The target is a phage terminase large subunit family protein from Enterobacteriaceae.

Target sequence: MHWLISVGASFADSLIMSASTPVHPTDPVMVEWSKSDQRKYFVPCPHCNHEHEIVWANVRFTWTVDPKNGKKIAVSKGAKLHCPKCDKPFTEAQRHTAVANGRWIATRPEVTDYAGFHISRLYSPLTTIEKIVQDFSDSFANFDLQTFYNTSLRFTI

Starting minibinder sequence: MTLELDLTPEQAADMKANPAMQAMLAEVFELLEEHNGDPRILIIMEDTGKSVARREFRERFGQ

Predicted structure:
């Protein structure tokens, strides 16, 4: 409900976006973010109590090599979130509990007229870290395949 | 452009009762309900697996 309401209720002064790839600071959503108080959600590590945001750099997974084409494939099985201080892994239950005990911190508290909330799928109890890494692996493979077809079609008669 | 996540009423109720969702979204909903238009509110919902893959792809191919 909250996700659906938030997306469908981006009326008045709310902007709700699912940005699949904000790569550049000039992307429109990142320009709006730069004007906001830039709140980030900090969670306590279940092992050492270090408070931190959850970012992709905290996700650990292994790589393998596809024997058919030599390309690297991210392995989603066994992927876990790790604490940036103590490097211990979170179980899914520990991740959910950590998020339940978290808090928003405005990184630009001097901004009082624009509240910005950045919510990554890494916080979501509706998915798993393994599934997010699988989506990463599938998406990367799909982009690479599109590049291959475009190049191959140009040189095929 | 608005991305909608379709939830059944049961799924929405489960999300409302979920402690992690309640904690993370409580401040957002307080602002939406009590501060009509002041402050302005931006919510970025990042589809992290896809977003990171696209970011790495652009770095490799200049897009």
């Amino acid at each position: 409900m909250h996700w659906l309401i938030s997306v469908g209720a981006s009326f008045a002064d709310s902007l709700i976006m699912s940005a699949s790839t904000p790569v550049h600071p000039t992307d429109p959503v990142m320009v709006e973010w730069s004007k906001s108080d830039q709140r980030k959600y900090f969670v306590p590590c279940p092992h050492c109590n270090h408070e931190h945001e959850i970012v992709w750099a905290n996700v650990r997974f292994t790589w393998t090599v596809d024997p058919k084409n030599g390309k690297k494939i991210a392995v989603s099985k066994g992927a876990k979130l790790h604490c940036p201080k103590c490097d211990k892994p979170f179980t899914e239950a520990q991740r959910h509990t950590a998020v339940a005990n978290g808090r928003w911190i405005a990184t630009r508290p001097e901004v009082t007229d624009y509240a910005g909330f950045h919510i990554s799928r890494l916080y979501s109890p509706l998915t798993t870290i393994e599934k997010i890494v699988q989506d990463f692996s599938d998406s990367f493979a799909n982009f690479d395949l599109q590049t291959f077809y475009n190049t191959s079609l140009r040189f095929t008669i | 452009m608005t991305l909608e996540l379709d939830l059944t009423p049961e799924q929405a109720a489960d999300m409302k009762a979920n402690p992690a969702m309640q904690a993370m979204l409580a401040e957002v909903f307080e602002l939406l309900e009590e501060h009509n238009g002041d402050p302005r509110i931006l919510i970025i919902m990042e589809d992290t697996g896809k977003s990171v893959a696209r970011r790495e792809f652009r770095e490799r191919f200049g897009q």

All structures and effects on binding described here come from computational prediction, and none was measured in a laboratory.

## Candidate 1: position 41

The starting design is the first template, the design to which mutations are added and against which they are judged. With tyrosine in place of Ile41, on the binder's strand, computed binding goes down. Isoleucine rests against target Phe117, whereas tyrosine lies against target Ala115 and forms backbone hydrogen bonds with Ser14 and Ile16. The new bonds apparently do not make up for the lost hydrophobic fit, and Ile41 stays.

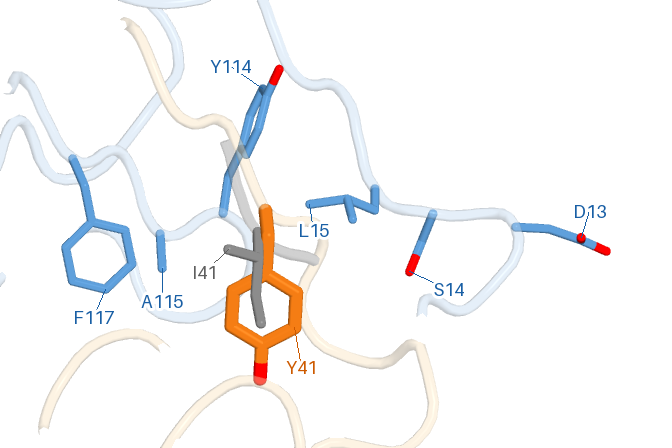
Tyrosine (orange) in place of binder Ile41 (gray), with target residues including Ser14, Ala115 and Phe117 in blue. Here and below, any dashes link polar atoms that lie close in one sampled model; some don't hold up in repeat predictions, and the text doesn't count them.

## Candidate 2: position 56

Arginine in place of Glu56, in the binder's third helix, leaves predicted affinity about the same. The side chain trades target Phe140 for Phe136. Both residues can lay their methylene groups against a ring, which may explain why reversing the charge matters little. The template is unchanged.

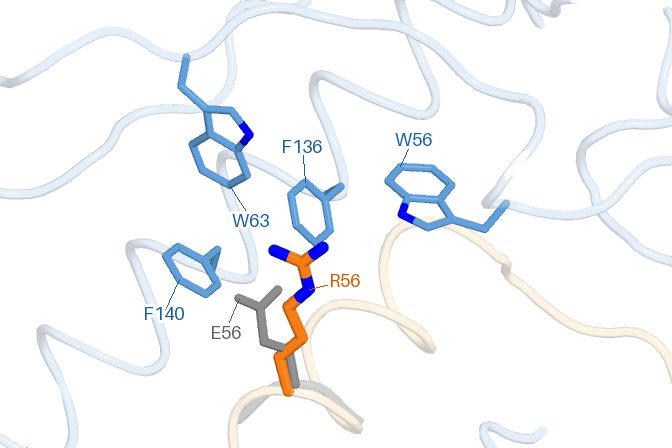
Arginine in place of binder Glu56, near target Trp56, Trp63, Phe136 and Phe140.

## Candidate 3: positions 16, 20, 41 and 56

The binder receives aspartate in place of Lys16 (first helix), tyrosine in place of Ala20 (second helix), glutamine in place of Ile41 and leucine in place of Glu56. The predicted effect is strongly negative, and the set is dropped. The binder cannot be placed reliably, so its new contacts are unknown. Polar glutamine may suit target Phe117 poorly, or tyrosine may crowd target Val99 and Ala100, but no single mutation can be blamed.

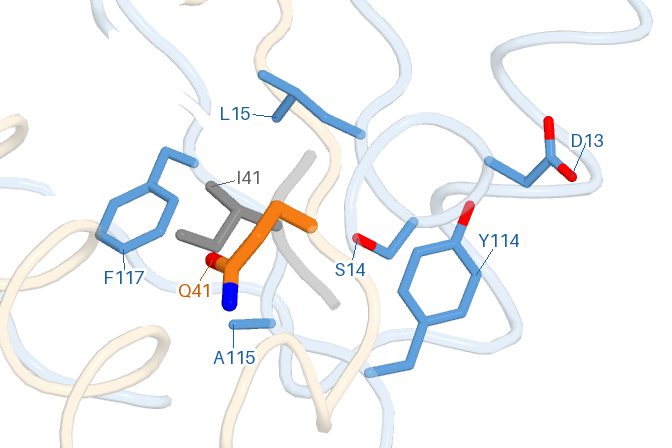
Glutamine in place of binder Ile41, with target Leu15, Ala115 and Phe117.

## Candidate 4: position 45

Glutamate in place of Met45, on the binder's strand, is predicted to be harmless but brings no gain. Methionine only grazes the target. Glutamate reaches target His2, Trp3 and Leu4, hydrogen bonding to the backbone there, while its own backbone pairs with target Met17 and Ala19. Binder Arg55 meanwhile loses its hydrogen bond to target Pro22. Extra contacts need not improve a design, and Met45 remains.

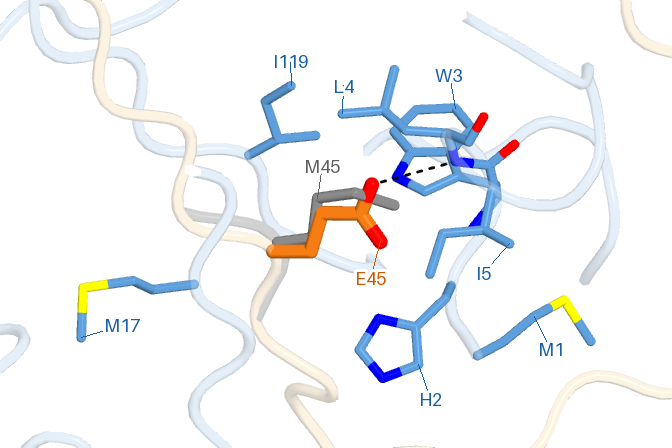
Glutamate in place of binder Met45, beside target His2, Trp3, Leu4 and Met17.

## Candidate 5: position 51

Leucine in place of Ser51, in the binder's third helix, is expected to enhance affinity. Both residues touch target Thr21, but leucine offers more nonpolar surface and is a better helix former, and either property could explain the gain. Elsewhere, binder Arg40 now meets target Ser14, and binder Glu46 meets target Ser120. This candidate becomes the template.

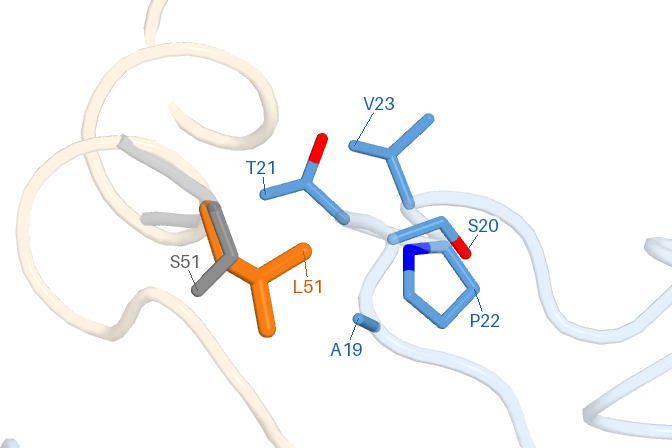
Leucine in place of binder Ser51, near target Thr21, Pro22 and Val23.

## Candidate 6: position 20

Proline in place of Ala20, early in the binder's second helix, is disfavored by the calculation. In the current template, alanine sits against target Tyr41 and its backbone hydrogen bonds to target Trp104. Proline lies instead among target His96, Val99, Ala100 and Pro125. Its ring restricts the backbone and removes the amide hydrogen, which plausibly rules out the earlier arrangement. Ala20 is kept.

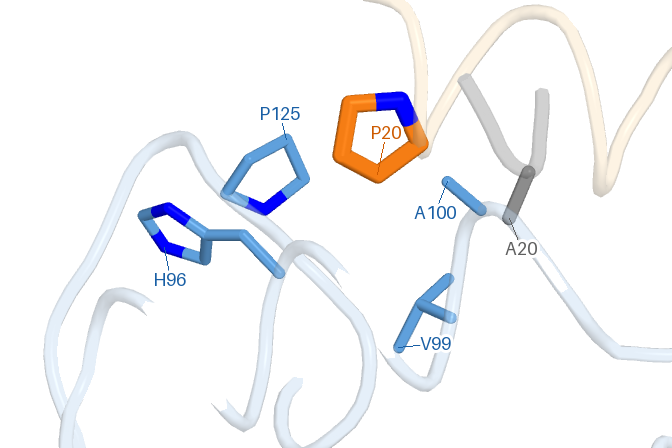
Proline in place of binder Ala20, with the old binder overlaid on the new pose, near target His96, Val99, Ala100 and Pro125.

## Candidate 7: positions 51, 54, 57 and 61

The binder's third helix takes tyrosine in place of Leu51, proline in place of Arg54, methionine in place of Phe57 and tyrosine in place of Phe61. Together they are predicted to be harmful. The pose changes, and these positions leave target Thr21, Val23 and Phe143 for a surface that includes Met17, Pro28, Glu32 and Tyr114. Proline within a helix is a natural suspect, although its effect is not isolated. None is retained.

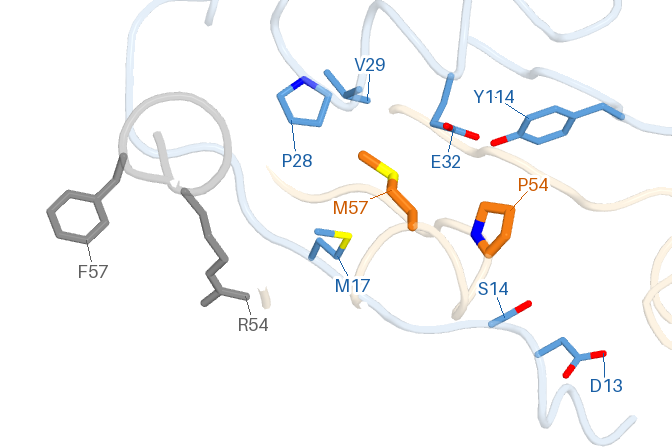
Methionine in place of binder Phe57 and proline in place of Arg54, with the old binder overlaid on the new pose, near target Met17, Pro28, Glu32 and Tyr114.

## Candidate 8: position 3

Histidine in place of Leu3, in the binder's N-terminal loop, is expected to reduce affinity. Leucine leans on target Met17, while the more polar histidine finds no lasting partner. Binder Met45 also loses touch with target Met17 and Ala19, suggesting that a small hydrophobic cluster comes apart. The template keeps Leu3.

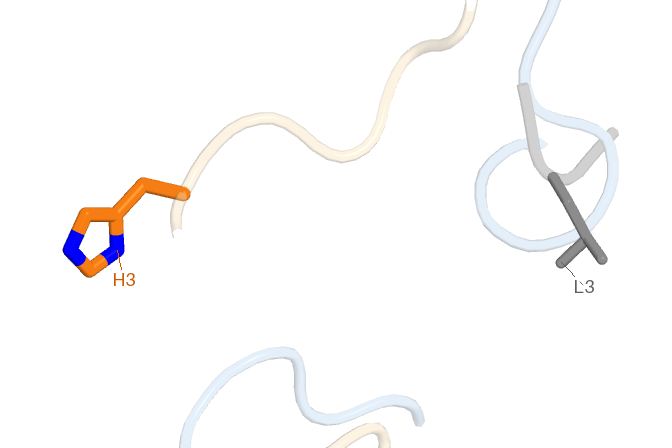
Histidine in place of binder Leu3, with the old binder overlaid on the new pose and no target residue close enough to draw.

## Candidate 9: position 12

With glutamate in place of Ala12, in the binder's first helix, computed binding goes up. Neither residue makes a stable contact with the target. Binder Glu27 regains target Trp104, while binder Pro39 and Arg40 lose interactions with target Asp113. These changes do not readily explain the result. Glu12 joins the template.

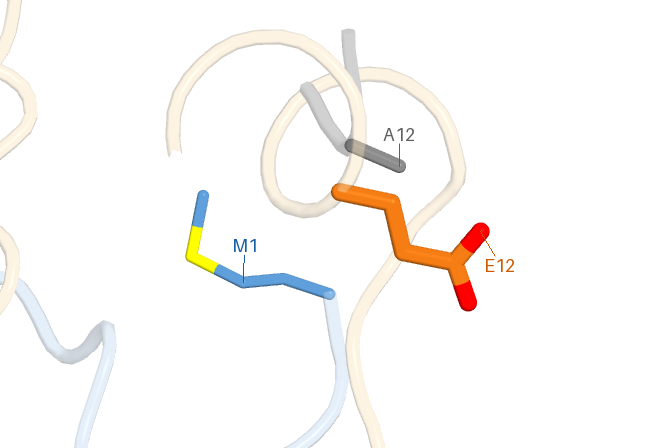
Glutamate in place of binder Ala12, with target Met1.

## Candidate 10: position 2

Glutamate in place of Thr2, near the binder's N terminus, has a neutral predicted effect. Threonine has no regular partner, whereas glutamate touches target Leu4 and Ser6 and pairs its backbone with Val7. The cost of ordering a flexible chain end may offset these contacts. The mutation is not adopted.

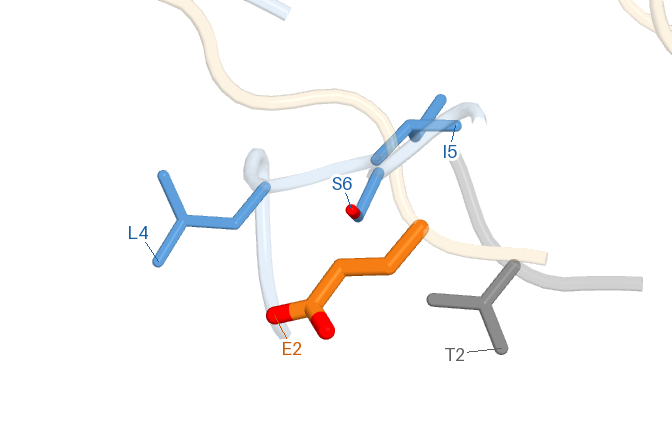
Glutamate in place of binder Thr2, beside target Leu4, Ile5 and Ser6.

## Candidate 11: positions 18, 38, 52 and 60

The binder's loops take tyrosine in place of Asn18 and methionine in place of Asp38, and its third helix takes phenylalanine in place of Val52 and leucine in place of Arg60. Computed binding goes down sharply, so the template stands.

Tyrosine gains partners, including target Trp3 and Ile119, while methionine touches target Ser14 without aspartate's hydrogen bond. Position 52 loses target Trp56 and Phe136, and position 60 loses target Phe140. Phenylalanine may be too large for the site valine occupies, though the other mutations could contribute.

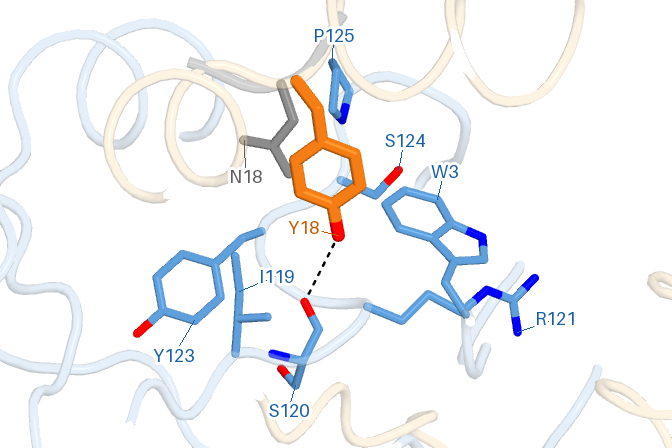
Tyrosine in place of binder Asn18, among target Trp3, Ile119, Tyr123 and Pro125.

## Candidate 12: position 51

Serine in place of Leu51 restores the binder's original residue, and the predicted effect is negative. Leucine touches target Thr21 and Pro22, but serine reaches only Thr21. The binder also repositions, bringing its Ala20 against target His96, Val99 and Ala100 and breaking the hydrogen bond from its Asp14 to target Ser124. This agrees with candidate 5, and Leu51 stays.

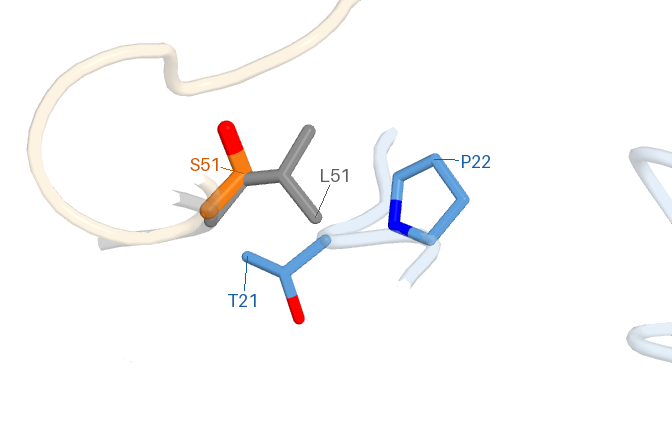
Serine in place of binder Leu51, next to target Thr21 and Pro22.

## Candidate 13: position 38

Histidine in place of Asp38, in the loop before the binder's strand, is neither favored nor disfavored by the calculation. Aspartate touches target Ala9 and hydrogen bonds to Ser14, while histidine rests on target Asp13. One modest interaction seems to replace another, and the template is unchanged.

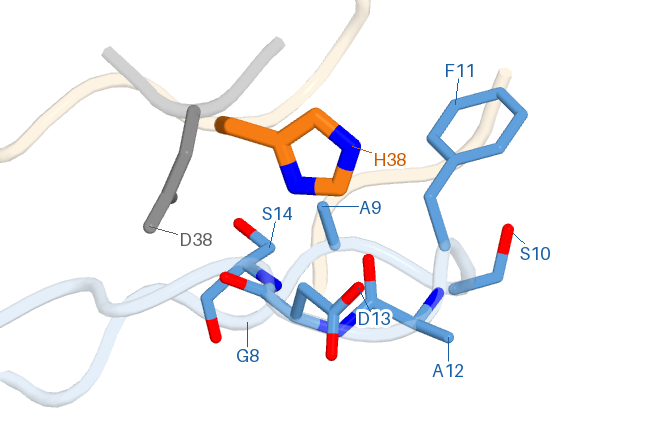
Histidine in place of binder Asp38, near target Ala9, Asp13 and Ser14.

## Candidate 14: position 38

With arginine in place of Asp38 in the same binder loop, computed binding holds roughly level. Arginine gives up target Ala9 and Ser14 and finds no consistent replacement. Since aspartate, histidine and arginine fare alike, this side chain probably contributes little. Asp38 remains.

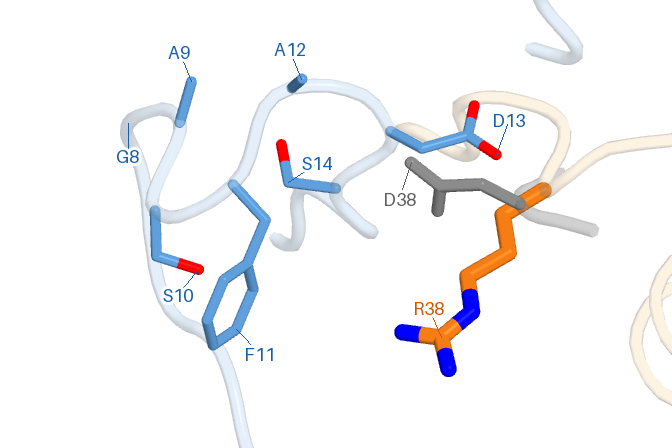
Arginine in place of binder Asp38, with the target segment from Gly8 to Ser14.

## Candidate 15: positions 6, 42, 48 and 53

This binder carries glutamine in place of Asp6 (N-terminal loop), arginine in place of Leu42 (strand), and isoleucine in place of Thr48 and valine in place of Ala53 (third helix). The combination is expected to reduce affinity greatly and is discarded.

The binder docks differently. Position 42 keeps target Ile16 but loses Glu32, Trp33, Tyr114 and its backbone pairing with Ala115 and Phe117. Position 48 gives up hydrogen bonds to target Ser120 and Arg121, position 53 leaves the aromatic patch around target Phe136 for Ala115, and position 6 releases target His2. A charge in a largely hydrophobic site, a missing hydroxyl or added bulk could each be responsible.

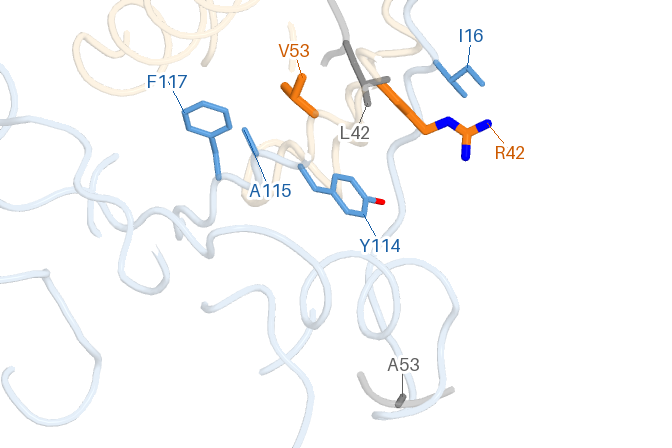
Arginine in place of binder Leu42 and valine in place of Ala53, with the old binder overlaid on the new pose, near target Ile16, Tyr114, Ala115 and Phe117.

## Candidate 16: position 52

Alanine in place of Val52, in the binder's third helix, is predicted to be helpful. It retains valine's partners, target Trp56 and Phe136, and nearby binder Thr48 gains packing against target Arg121 and Ile132, although binder Asp47 loses its salt bridge to that arginine. A small residue that favors helices may seat this segment better, consistent with phenylalanine losing the site in candidate 11. Ala52 enters the template.

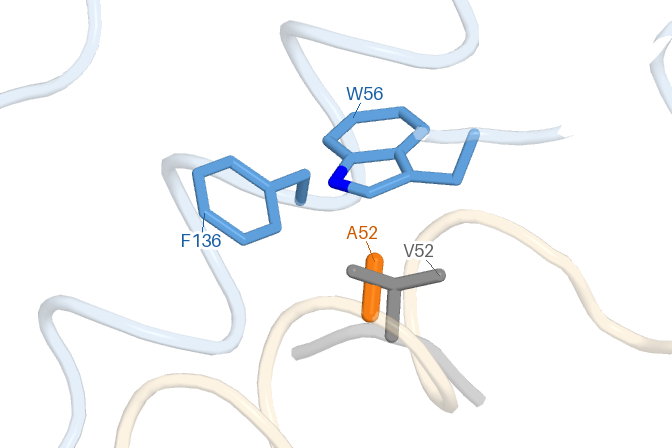
Alanine in place of binder Val52, with target Trp56 and Phe136.

## Candidate 17: position 6

Glutamate in place of Asp6, in the binder's N-terminal loop, is expected to leave affinity much as it is. In this template neither residue engages the target persistently, and the charge is conserved, so there is presumably little to gain or lose. Asp6 is kept.

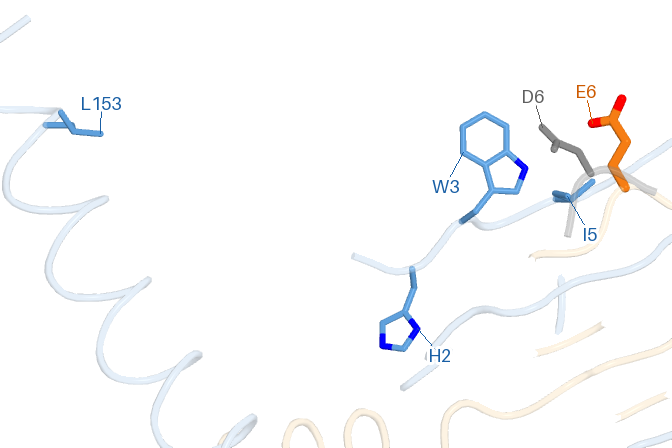
Glutamate in place of binder Asp6, with target His2, Trp3, Ile5 and Leu153.

## Candidate 18: position 14

Glutamate in place of Asp14, in the binder's first helix, is predicted to be harmful. Aspartate hydrogen bonds to target Ser124, and glutamate, longer by a methylene, does not. The pose moves, with binder Ala17 leaving target Leu126 and binder Ala20 sliding from target Tyr41 to His96, Val99 and Ala100. Side-chain length appears to matter when there is a specific partner to meet. The template retains Asp14.

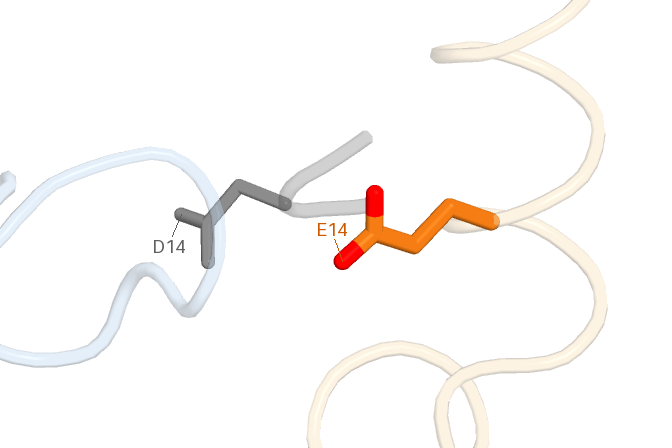
Glutamate in place of binder Asp14, with the old binder overlaid on the new pose and no target residue near enough to show.

## Candidate 19: positions 2, 27, 39 and 47

The binder takes arginine in place of Glu27 in its second helix and, in its loops, glutamate in place of Thr2, isoleucine in place of Pro39 and asparagine in place of Asp47. The set is favored by the calculation and becomes the template.

Asparagine removes a negative charge beside target Asp135. Isoleucine meets target Asp113, while the backbones of binder Gly37 and Arg40 gain hydrogen bonds to target Ser14 and Asp113, respectively. These changes may outweigh an apparent cost at position 27, where a salt bridge with target Arg39 gives way to neighboring positive charges. Binder Glu2 has no settled contact and was neutral alone in an earlier template. The credit belongs to the group.

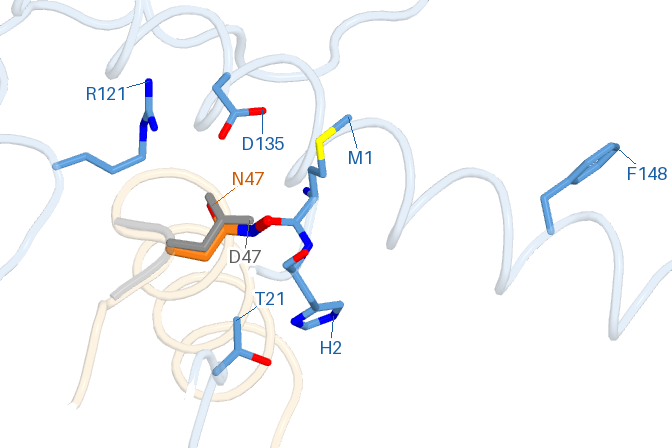
Asparagine in place of binder Asp47, near target Thr21, Arg121 and Asp135.

## The resulting design

Candidate 19 is the best design overall, with predicted binding far better than that of the start. It carries the new residues Glu2, Glu12, Arg27, Ile39, Asn47, Leu51 and Ala52.

Final sequence: MELELDLTPEQEADMKANPAMQAMLARVFELLEEHNGDIRILIIMENTGKLAARREFRERFGQ

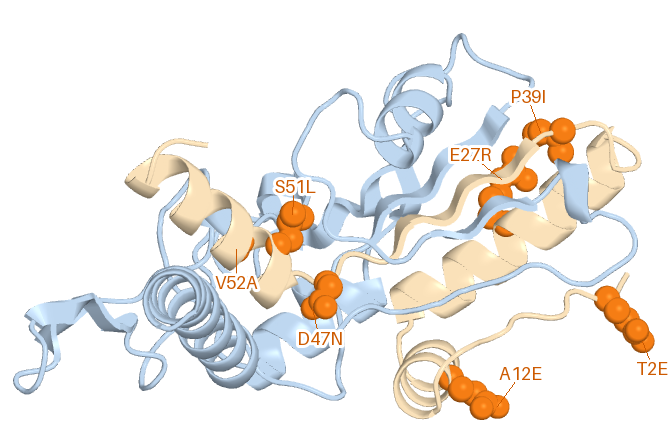
The whole final complex, with the target pale blue, the binder pale orange and side chains that differ from the start as orange spheres.

## What this target wants

The predictions favor a hydrophobic binder strand, positions 41 to 45, whose backbone pairs with target Ser14 to Ser18 on one side and Ala115 to Ile119 on the other. Binder Ile41 covers target Phe117, while binder Leu42 and Ile44 lie against target Trp33. Aliphatic side chains appear to suit these sites. Tyrosine at 41 is disfavored, as are the combinations containing glutamine at 41 or arginine at 42.

In the binder's third helix, the calculation prefers leucine to serine at 51, beside target Thr21, and alanine to valine at 52, against target Trp56 and Phe136. Binder Thr48 supplies a hydrogen bond, and binder Ala53 and Phe57 meet target Phe140 and Phe143. Proline at 54 and extra bulk at 52 or 53 look risky, though that evidence comes largely from combined mutations.

Toward the binder's N terminus, the predictions favor nonpolar Leu3, glutamate at 12 for unclear reasons, the short Asp14 for bonding to target Ser124, and alanine over proline at 20. Binder Met24, Val28 and Leu31 complete the modelled hydrophobic cover of target Phe117, but are never varied. Binder positions 38 and 56 tolerate a charge reversal. Above all, the predictions favor preserving the pose, since every candidate that displaces the binder as a whole has lower computed binding.